Side-chain changes in an antibody Fv against ribonuclease P protein

The target is the protein component of ribonuclease P from Lactobacillales, part of the enzyme that trims the 5′ end of precursor tRNA. Its site spans helices, strands and loops, with many lysines and arginines beside a small hydrophobic patch.

Target sequence: MKKSYRVKSEKDFQALFSKGKSYANRKFVIYRLAKEQPHYRLGLSVSKKLGNAVTRNLIKRRLRHIVMALDLKDCHHDIVIIARKGVEGLTYQEMKSNLIHVLKIADLL

Starting Fv: VH: QVQLKESGPGLVAPSQSLSITCTVSGFSLTSYYVNWIRQPPGKGLEWLGMISSDGGTAYNSALKSRLSITKDNSKSQVFLKMNSLQTDDTARYYCARVHSDDDPSGGLDYWGQGTLVTVSA VL: DIQMTQTTSSLSASLGDRVTISCRASHDVFQDLNWYQQKPDGTLKLLIYYASNLHSGVPSRFSGSGSGTDYSLTISNLEQEDVATYFCQQDFTDDDTFGGGTKLEIK

This is the structural model for those sequences.
């Protein structure tokens, strides 16, 4: 995922958490905040409680791949996806299905 | 049949290190997460940290520079190390298992009895 | 860092009463909220996980509810064995936090 598609600054994360809307299912929490920008930006939060660094990096790669494949061309939000307990035990398809479900709740699909 | 038991030094001098061993039975450390919690006398519970089934660790952010959690899966033991003890580290120290075989997982379903550690000059 | 507040530190009630213990989070914990019982001898037991799920072997007179920042534990038909201190805990973030506890006594 290109650098321009990533939420980078602490200020932008804080704006998401304080001003953004949140949506959740049992596996993910999404914060979204509308921005004046040409496309979406994505932040990922994978807790250290979900496993070692190898496990967490695998989860992050899978989530980035799923979001890129969903093609959010008309989205202009900053988005943070928080992986909850149990995500470390999901298959790729279960992870994708749960992420699609919460993105629909969040009106991003 | 699920049991956890803490074994610690009892009395420790200030500035020294604490080492506590949690010995578990009735479950595998490759399948369950273990947490450490302490309770100062007459006070509430404070989470210290955890170790996951694959060896990942997370720590209380206020204490993390002093904490280390490790385990030996073959011996069914989890180890807590805390450096630079002060008198306000006097507490009963517990290990507890995460309720994780049911989805969703959460909560600490089995606790040890705790071991009292007194930090005194 | 999420702070968990149990404003009532001590509560006295009669046998058979319905008792509600409150827990407030400083931020949304998305129902990642557990309840524990600590008996006078220090024994800790899980009562409720994920805000409202009754743990196996816990009497049905215990129930949990809430969402967002506001959660509660209800004990219906209070029994002598319910004398204990009750703690809430959020486990949504990397820093688990417990409430300060509510000590329940029978008058």
């Amino acid at each position: 995922m290109k650098k321009s598609y990533r939420v980078k600054s602490e200020k932008d994360f804080q704006a998401l958490f304080s001003k953004g809307k949140s949506y959740a299912n049992r596996k993910f929490v999404i914060y979204r905040l509308a921005k004046e920008q040409p496309h979406y930006r994505l932040g990922l939060s994978v807790s250290k409680k979900l496993g070692n660094a190898v496990t967490r990096n695998l989860i992050k790669r899978r989530l980035r791949h799923i979001v890129m494949a969903l093609d959010l061309k008309d989205c202009h939000h900053d988005i943070v996806i928080i992986a909850r307990k149990g995500v470390e035990g999901l298959t790729y398809q279960e992870m994708k299905s749960n992420l699609i479900h919460v993105l629909k709740i969040a009106d991003l699909l | 049949q699920v049991q956890l038991k803490e074994s610690g030094p009892g009395l420790v001098a200030p500035s020294q290190s604490l080492s506590i061993t949690c010995t578990v039975s009735g479950f595998s450390l490759t399948s369950y997460y273990v947490n450490w919690i302490r309770q100062p006398p007459g006070k509430g519970l404070e989470w210290l940290g955890m170790i996951s089934s694959d060896g990942g660790t997370a720590y209380n952010s206020a204490l993390k520079s002093r904490l280390s959690i490790t385990k030996d899966n073959s011996k069914s033991q989890v180890f807590l190390k805390m450096n630079s003890l002060q008198t306000d580290d006097t507490a009963r120290y517990y290990c507890a298992r995460v309720h994780s075989d049911d989805d969703p997982s959460g909560g600490l379903d089995y606790w040890g009895q705790g071991t009292l550690v007194t930090v005194s000059a | 860092d999420i702070q968990m507040t149990q404003t009532t530190s001590s509560l006295s009630a009669s046998l058979g009463d319905r008792v509600t213990i409150s827990c407030r989070a400083s931020h949304d914990v998305f129902q990642d909220l557990n309840w524990y019982q600590q008996k006078p001898d220090g024994t800790l037991k899980l009562l409720i996980y994920y805000a409202s799920n009754l743990h196996s072997g816990v009497p049905s007179r215990f129930s949990g509810s809430g969402s967002g920042t506001d959660y509660s534990l209800t004990i219906s038909n209070l029994e002598q064995e319910d004398v204990a201190t009750y703690f809430c805990q959020q486990d949504f973030t990397d820093d688990d936090t417990f409430g300060g506890g509510t000590k329940l006594e029978i008058k």

Every structure here is predicted, and binding is inferred from those structures without any measurement. Numbering is sequential along each chain. Binder residues are marked heavy or light, and unmarked residues belong to the target.

1. Heavy G56R with light D91E makes the modelled interaction much weaker than at the start. In CDR-H2, the arginine hydrogen-bonds to the backbone of Lys49 and Leu50, but nearby heavy Asp54 loses its hydrogen bonds to Asn52. In CDR-L3, glutamate keeps the charge yet loses the salt bridge to Lys85 and the backbone hydrogen bond to Lys49. Either longer side chain may fit poorly.

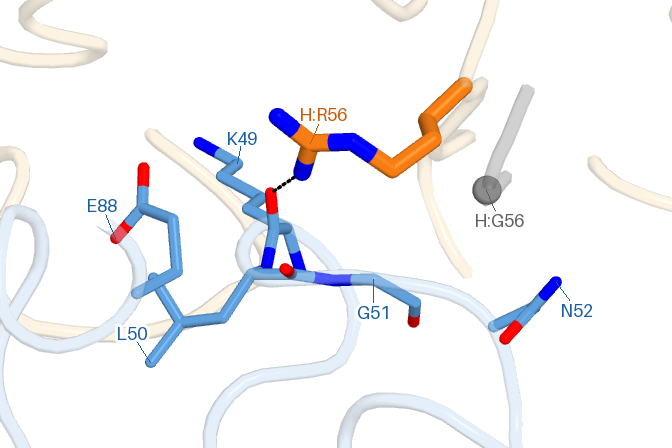
Heavy G56R, with the old residue gray and the new one orange, near target Lys49, Leu50, Gly51 and Asn52 in blue. These views use one predicted model apiece and draw its polar contacts as dashes; the text goes by what most predictions agree on, which may be fewer bonds.

2. Light Y50I leaves predicted affinity about level. Isoleucine in CDR-L2 rests against Arg26 as tyrosine does, and light Asp32 gains a salt bridge to that arginine. The aromatic ring appears dispensable, but the starting design stays.

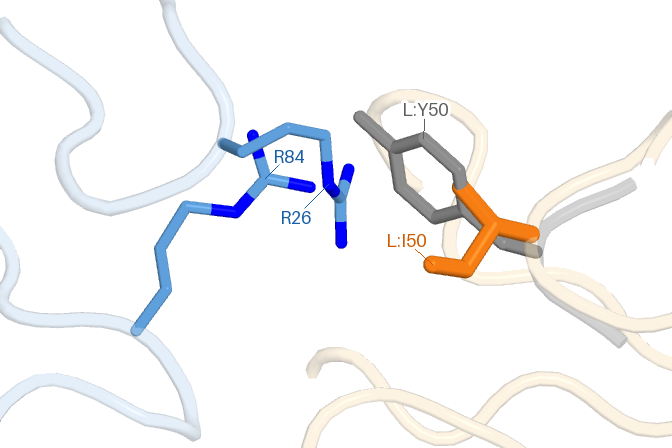
Light Y50I beside target Arg26 and Arg84.

3. Heavy M50V and S105F bring a predicted loss. Methionine in CDR-H2 packs against Lys49, which the shorter valine hardly reaches. The CDR-H3 phenylalanine adds contact with Arg26, perhaps too little to compensate.

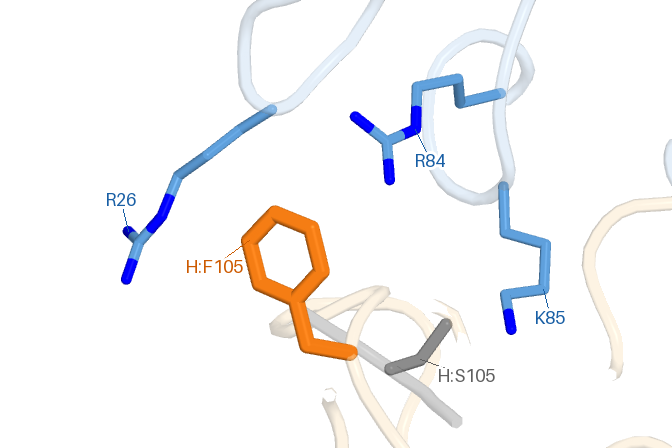
Heavy S105F with target Arg26, Arg84 and Lys85.

4. With heavy P104D, the modelled interaction is essentially unchanged. This CDR-H3 position trades packing against Arg26 for a salt bridge to it, and light Asp32 pairs with Lys85. The cost of stripping water from these charges may cancel their attraction, and the change is not kept.

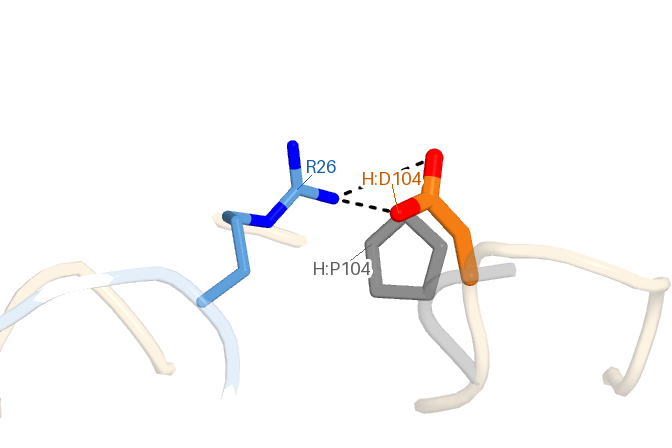
Heavy P104D next to target Arg26.

5. Predicted affinity is far lower with light F30T and D96W. The original CDR-L1 phenylalanine covers Ser22, Val29 and Tyr31 on the target's strands, while the CDR-L3 aspartate forms a salt bridge with Lys49. The variant cannot be placed reliably, so the loss of this packing and charge pairing is only a likely explanation.

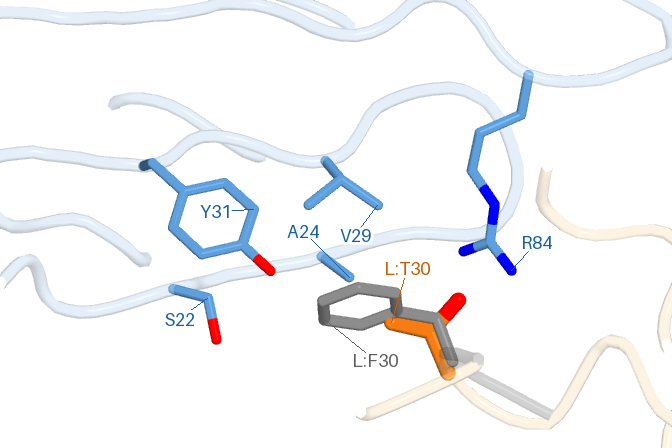
Light F30T, overlaid on the earlier design's pose, near target Ser22, Val29 and Tyr31.

6. Heavy G106S plus light F30M weakens the modelled interaction. The CDR-H3 serine gains contact with Lys85. Methionine still meets Val29 but gives up Ser22 and Tyr31, and light Phe92 loses Ile82. A flexible chain probably covers this patch less well than a flat ring.

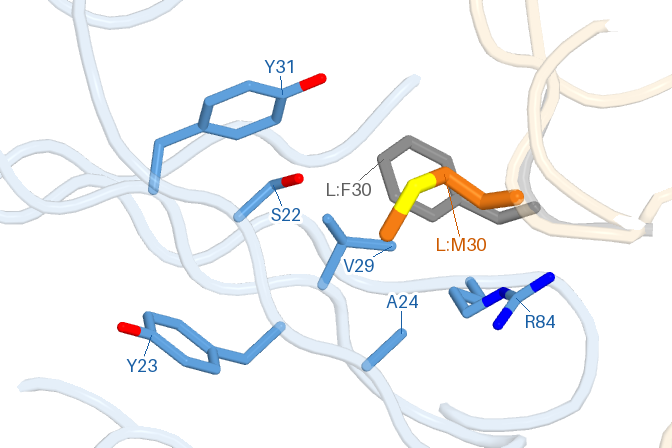
Light F30M among target Ser22, Ala24, Val29 and Tyr31.

7. Heavy P104Y and S105D make little predicted difference and are set aside. Tyrosine only grazes Arg26, where proline packs, and the aspartate stays at the fringe of Lys85 and Gly86. A new salt bridge from light Asp32 to Lys85 may offset the lost packing.

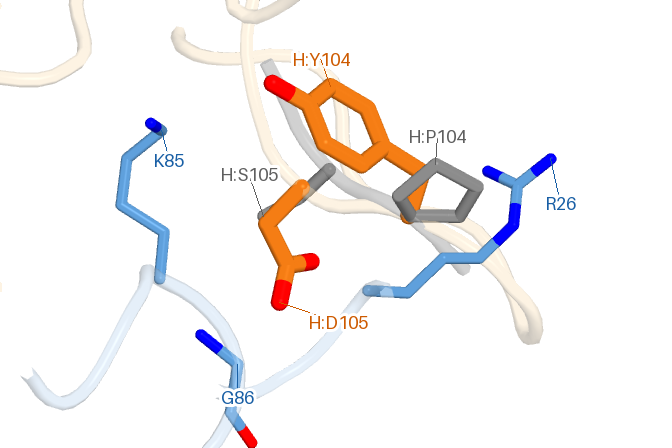
Heavy P104Y and S105D with target Arg26, Lys85 and Gly86.

8. Predicted affinity holds steady with heavy A58S and G106N, and neither is kept. The CDR-H2 serine loosens alanine's contact with Lys48, while the asparagine settles against Lys85 and heavy Pro104 reaches Arg84. Light Asp91 loses its salt bridge to Lys85, which suggests that this pairing is replaceable.

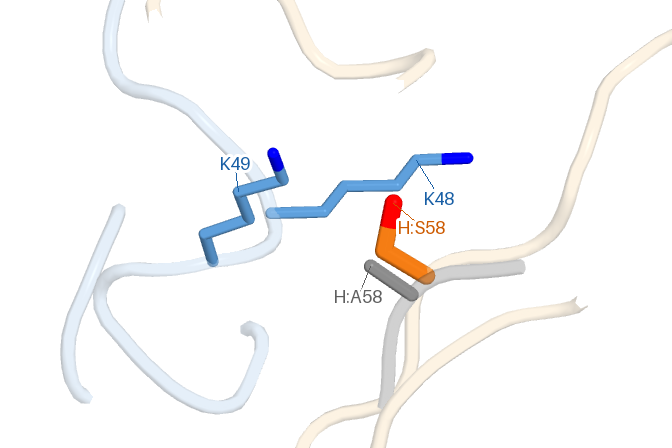
Heavy A58S beside target Lys48 and Lys49.

9. Light F30Y and N53Q produce a large predicted loss. No trustworthy pose emerges, so the new contacts are unknown. Light Asn53 in CDR-L2 only skims Arg26, so suspicion falls on the tyrosine, whose hydroxyl may be hard to accommodate near Val29 and Tyr31.

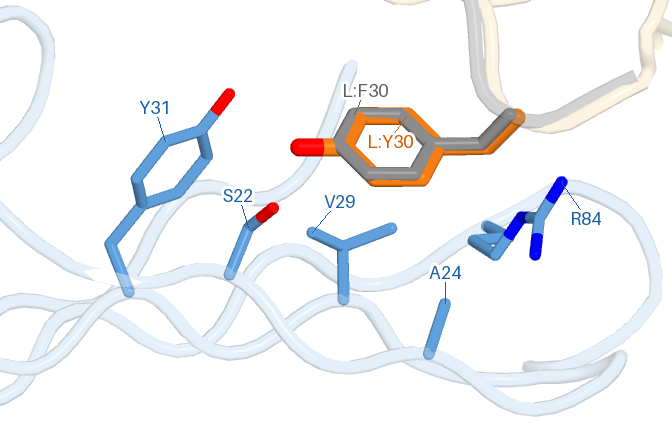
Light F30Y, superimposed on the earlier design's pose, with target Ser22, Val29 and Tyr31.

10. The modelled interaction gets much weaker with heavy S105T and light D96T. The heavy threonine, like serine, scarcely meets Lys85. The light threonine gives up the salt bridge to Lys49, the likelier cause, even though light Asp91 now pairs with that lysine. Where the acid sits seems to matter.

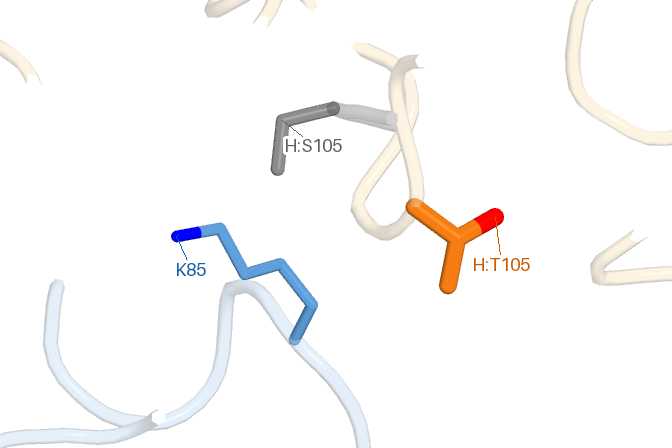
Heavy S105T near target Lys85, with the old binder overlaid on the new pose.

11. Heavy G56L and light D91Y lower predicted affinity. Leucine adds packing against Lys49, Gly51 and Asn52, but the tyrosine makes no lasting contact where aspartate holds Lys49 and Lys85. Heavy Tyr33 loses its hydrogen bond to Glu88. Heavy Asp54 loses contacts as in variant 1, suggesting that bulk at heavy position 56 disturbs it.

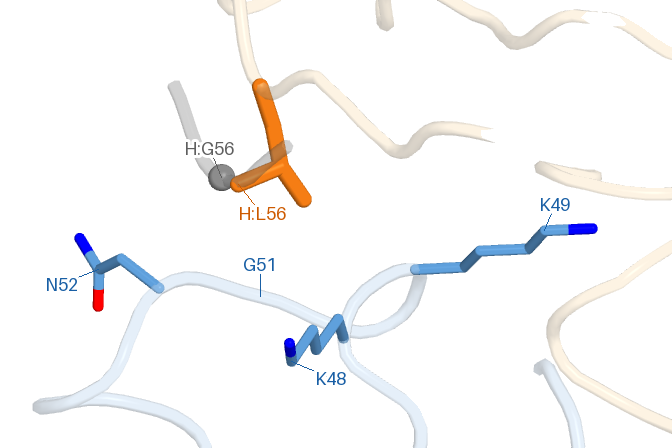
Heavy G56L with target Lys48, Lys49, Gly51 and Asn52.

12. Heavy S52P with light D91I gives a steep predicted loss. The CDR-H2 proline gains packing against Gly51. Isoleucine retains the backbone hydrogen bond to Lys49 but loses both packing and salt bridge at Lys85. A nonpolar group may suit these lysines poorly, or proline may strain its loop.

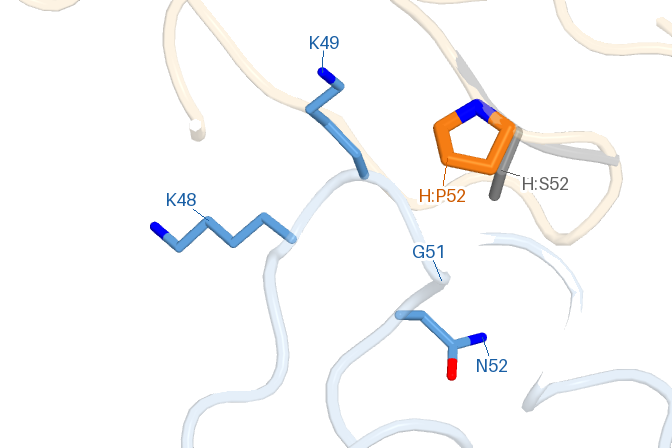
Heavy S52P near target Lys49, Gly51 and Asn52.

13. Heavy D103E with light T93G gives a predicted gain and becomes the best design so far. The CDR-H3 glutamate drops the salt bridge to Lys27 and only brushes Arg26. Glycine in CDR-L3 keeps the backbone hydrogen bond to Lys49, while heavy Ala58 gains packing on that lysine and light Asp94 loses packing on Ser47. Glycine may let the loop settle, but the contacts do not clearly explain the gain.

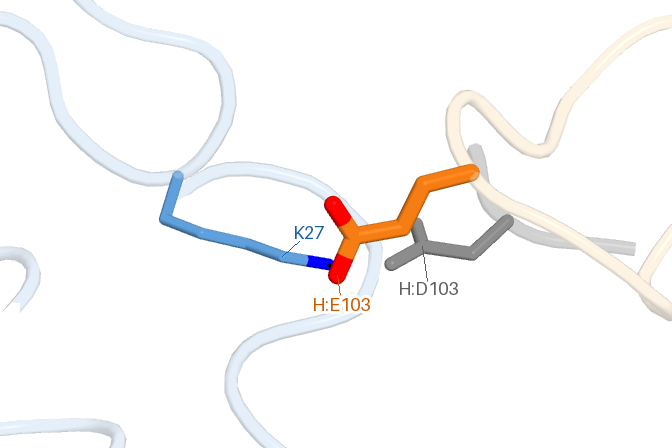
Heavy D103E and target Lys27.

14. Light D91S and D96Y leave predicted affinity far below that of the best design so far. Both acids facing Lys49 and Lys85 are gone, and the variant's position on the target is uncertain. Lost charge complementarity is a plausible cause.

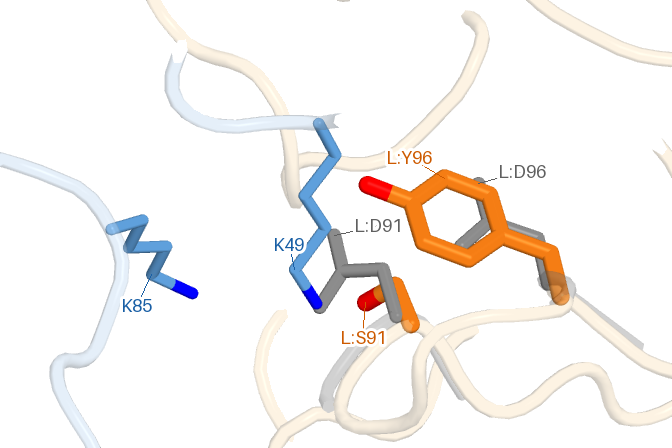
Light D91S and D96Y with target Lys49 and Lys85.

15. Heavy D101T and light D32S strengthen the modelled interaction, and both are carried forward. The CDR-H3 threonine lightly touches Gly86, replacing an aspartate with no stable partner. In CDR-L1, the salt bridge to Arg84 becomes a serine hydrogen bond. Neutral side chains may cost less to desolvate here, though neither change can be credited alone.

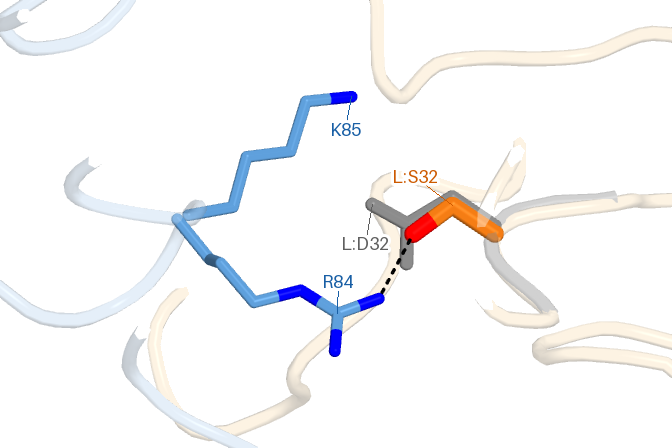
Light D32S beside target Arg84 and Lys85.

16. Heavy S52T raises predicted affinity and is retained. Serine makes only glancing contact with Gly51 and Asn52, whereas threonine packs against Gly51. Its extra methyl group probably fills space left open by the target's glycine.

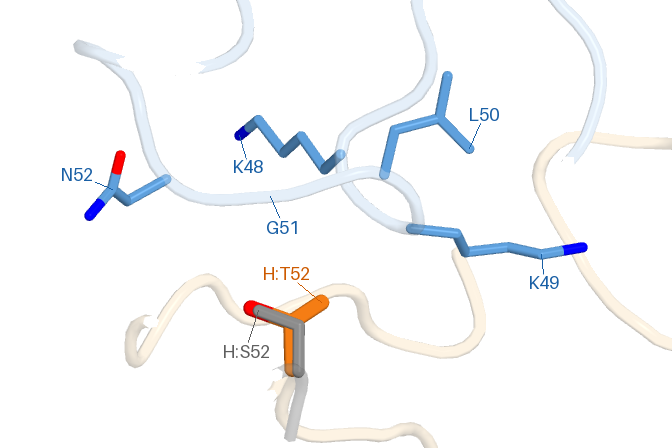
Heavy S52T alongside target Lys48 through Asn52.

17. With heavy Y33W and light Y50R, the modelled interaction gets weaker. The CDR-H1 tryptophan exchanges a hydrogen bond to Glu88 for packing against Lys49, Leu50, Lys85 and Glu88. The arginine puts positive charge close to Arg26, and heavy Pro104 loses contact with Arg26 and Arg84. Repulsion may outweigh the added packing.

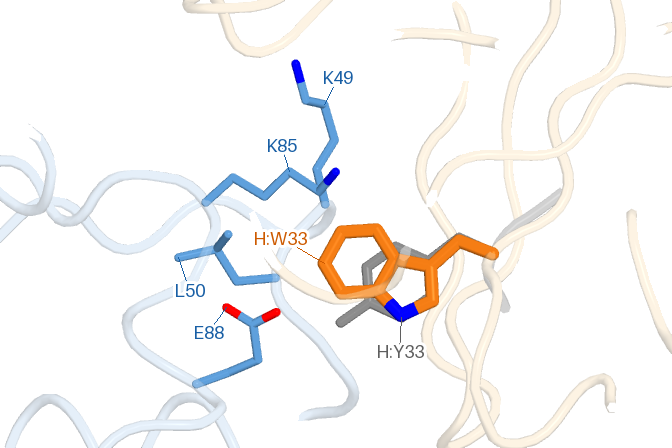
Heavy Y33W among target Lys49, Leu50, Lys85 and Glu88.

18. Heavy D102E has no clear effect on predicted affinity and is not adopted. A backbone hydrogen bond from this CDR-H3 position to Lys27 fades to a faint contact, so it probably contributes little.

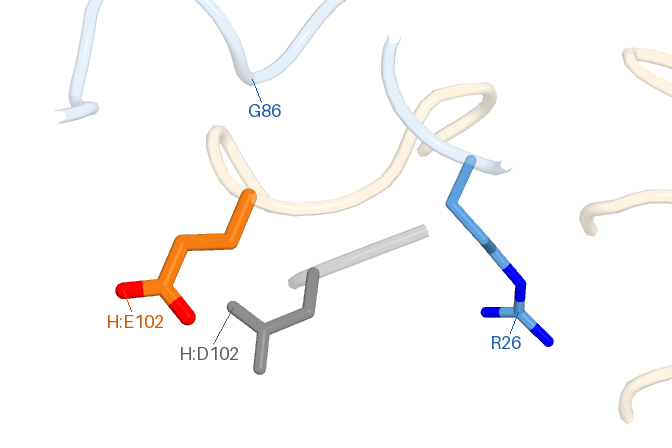
Heavy D102E with target Arg26 and Gly86.

The best design overall is variant 16, carrying heavy S52T, D101T and D103E with light D32S and T93G. Its predicted affinity is much higher than that of the start. Its interface is modelled with confidence and includes a salt bridge from heavy Glu103 to Arg26.

Final Fv: VH: QVQLKESGPGLVAPSQSLSITCTVSGFSLTSYYVNWIRQPPGKGLEWLGMITSDGGTAYNSALKSRLSITKDNSKSQVFLKMNSLQTDDTARYYCARVHSTDEPSGGLDYWGQGTLVTVSA VL: DIQMTQTTSSLSASLGDRVTISCRASHDVFQSLNWYQQKPDGTLKLLIYYASNLHSGVPSRFSGSGSGTDYSLTISNLEQEDVATYFCQQDFGDDDTFGGGTKLEIK

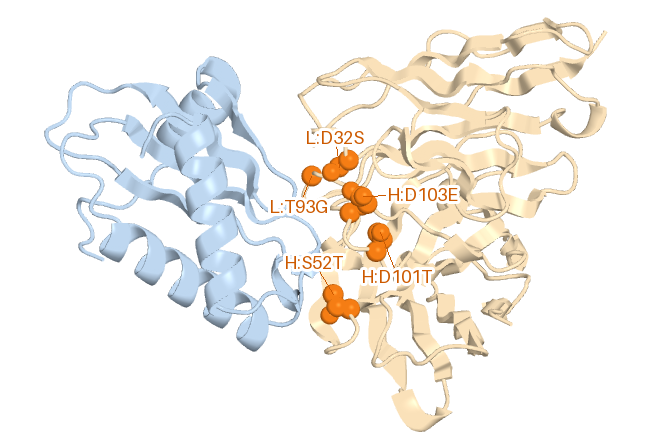
The final complex, with the target pale blue, the binder pale orange and side chains that differ from the start as orange spheres.

The predictions favor a binder that surrounds Lys49, with a salt bridge from light Asp96, backbone hydrogen bonds from light Asp91 and Gly93, and packing from heavy Trp47, Met50 and Ala58. They favor phenylalanines at light positions 30 and 92 over Val29, Tyr31 and Ile82. Heavy Thr52 and Asp54 fit the Gly51–Asn52 turn, while neutral hydroxyls on heavy Tyr33 and light Ser32 suit Glu88 and Arg84.

Every variant replacing light Phe30, Asp91 or Asp96 shows a predicted loss, although each also carries a second change. With the same caveat, the predictions disfavor bulk at heavy 56, a shorter side chain at heavy 50 and positive charge near Arg26. Basic as the site is, they favor well-placed acids and close packing over simply adding negative charge.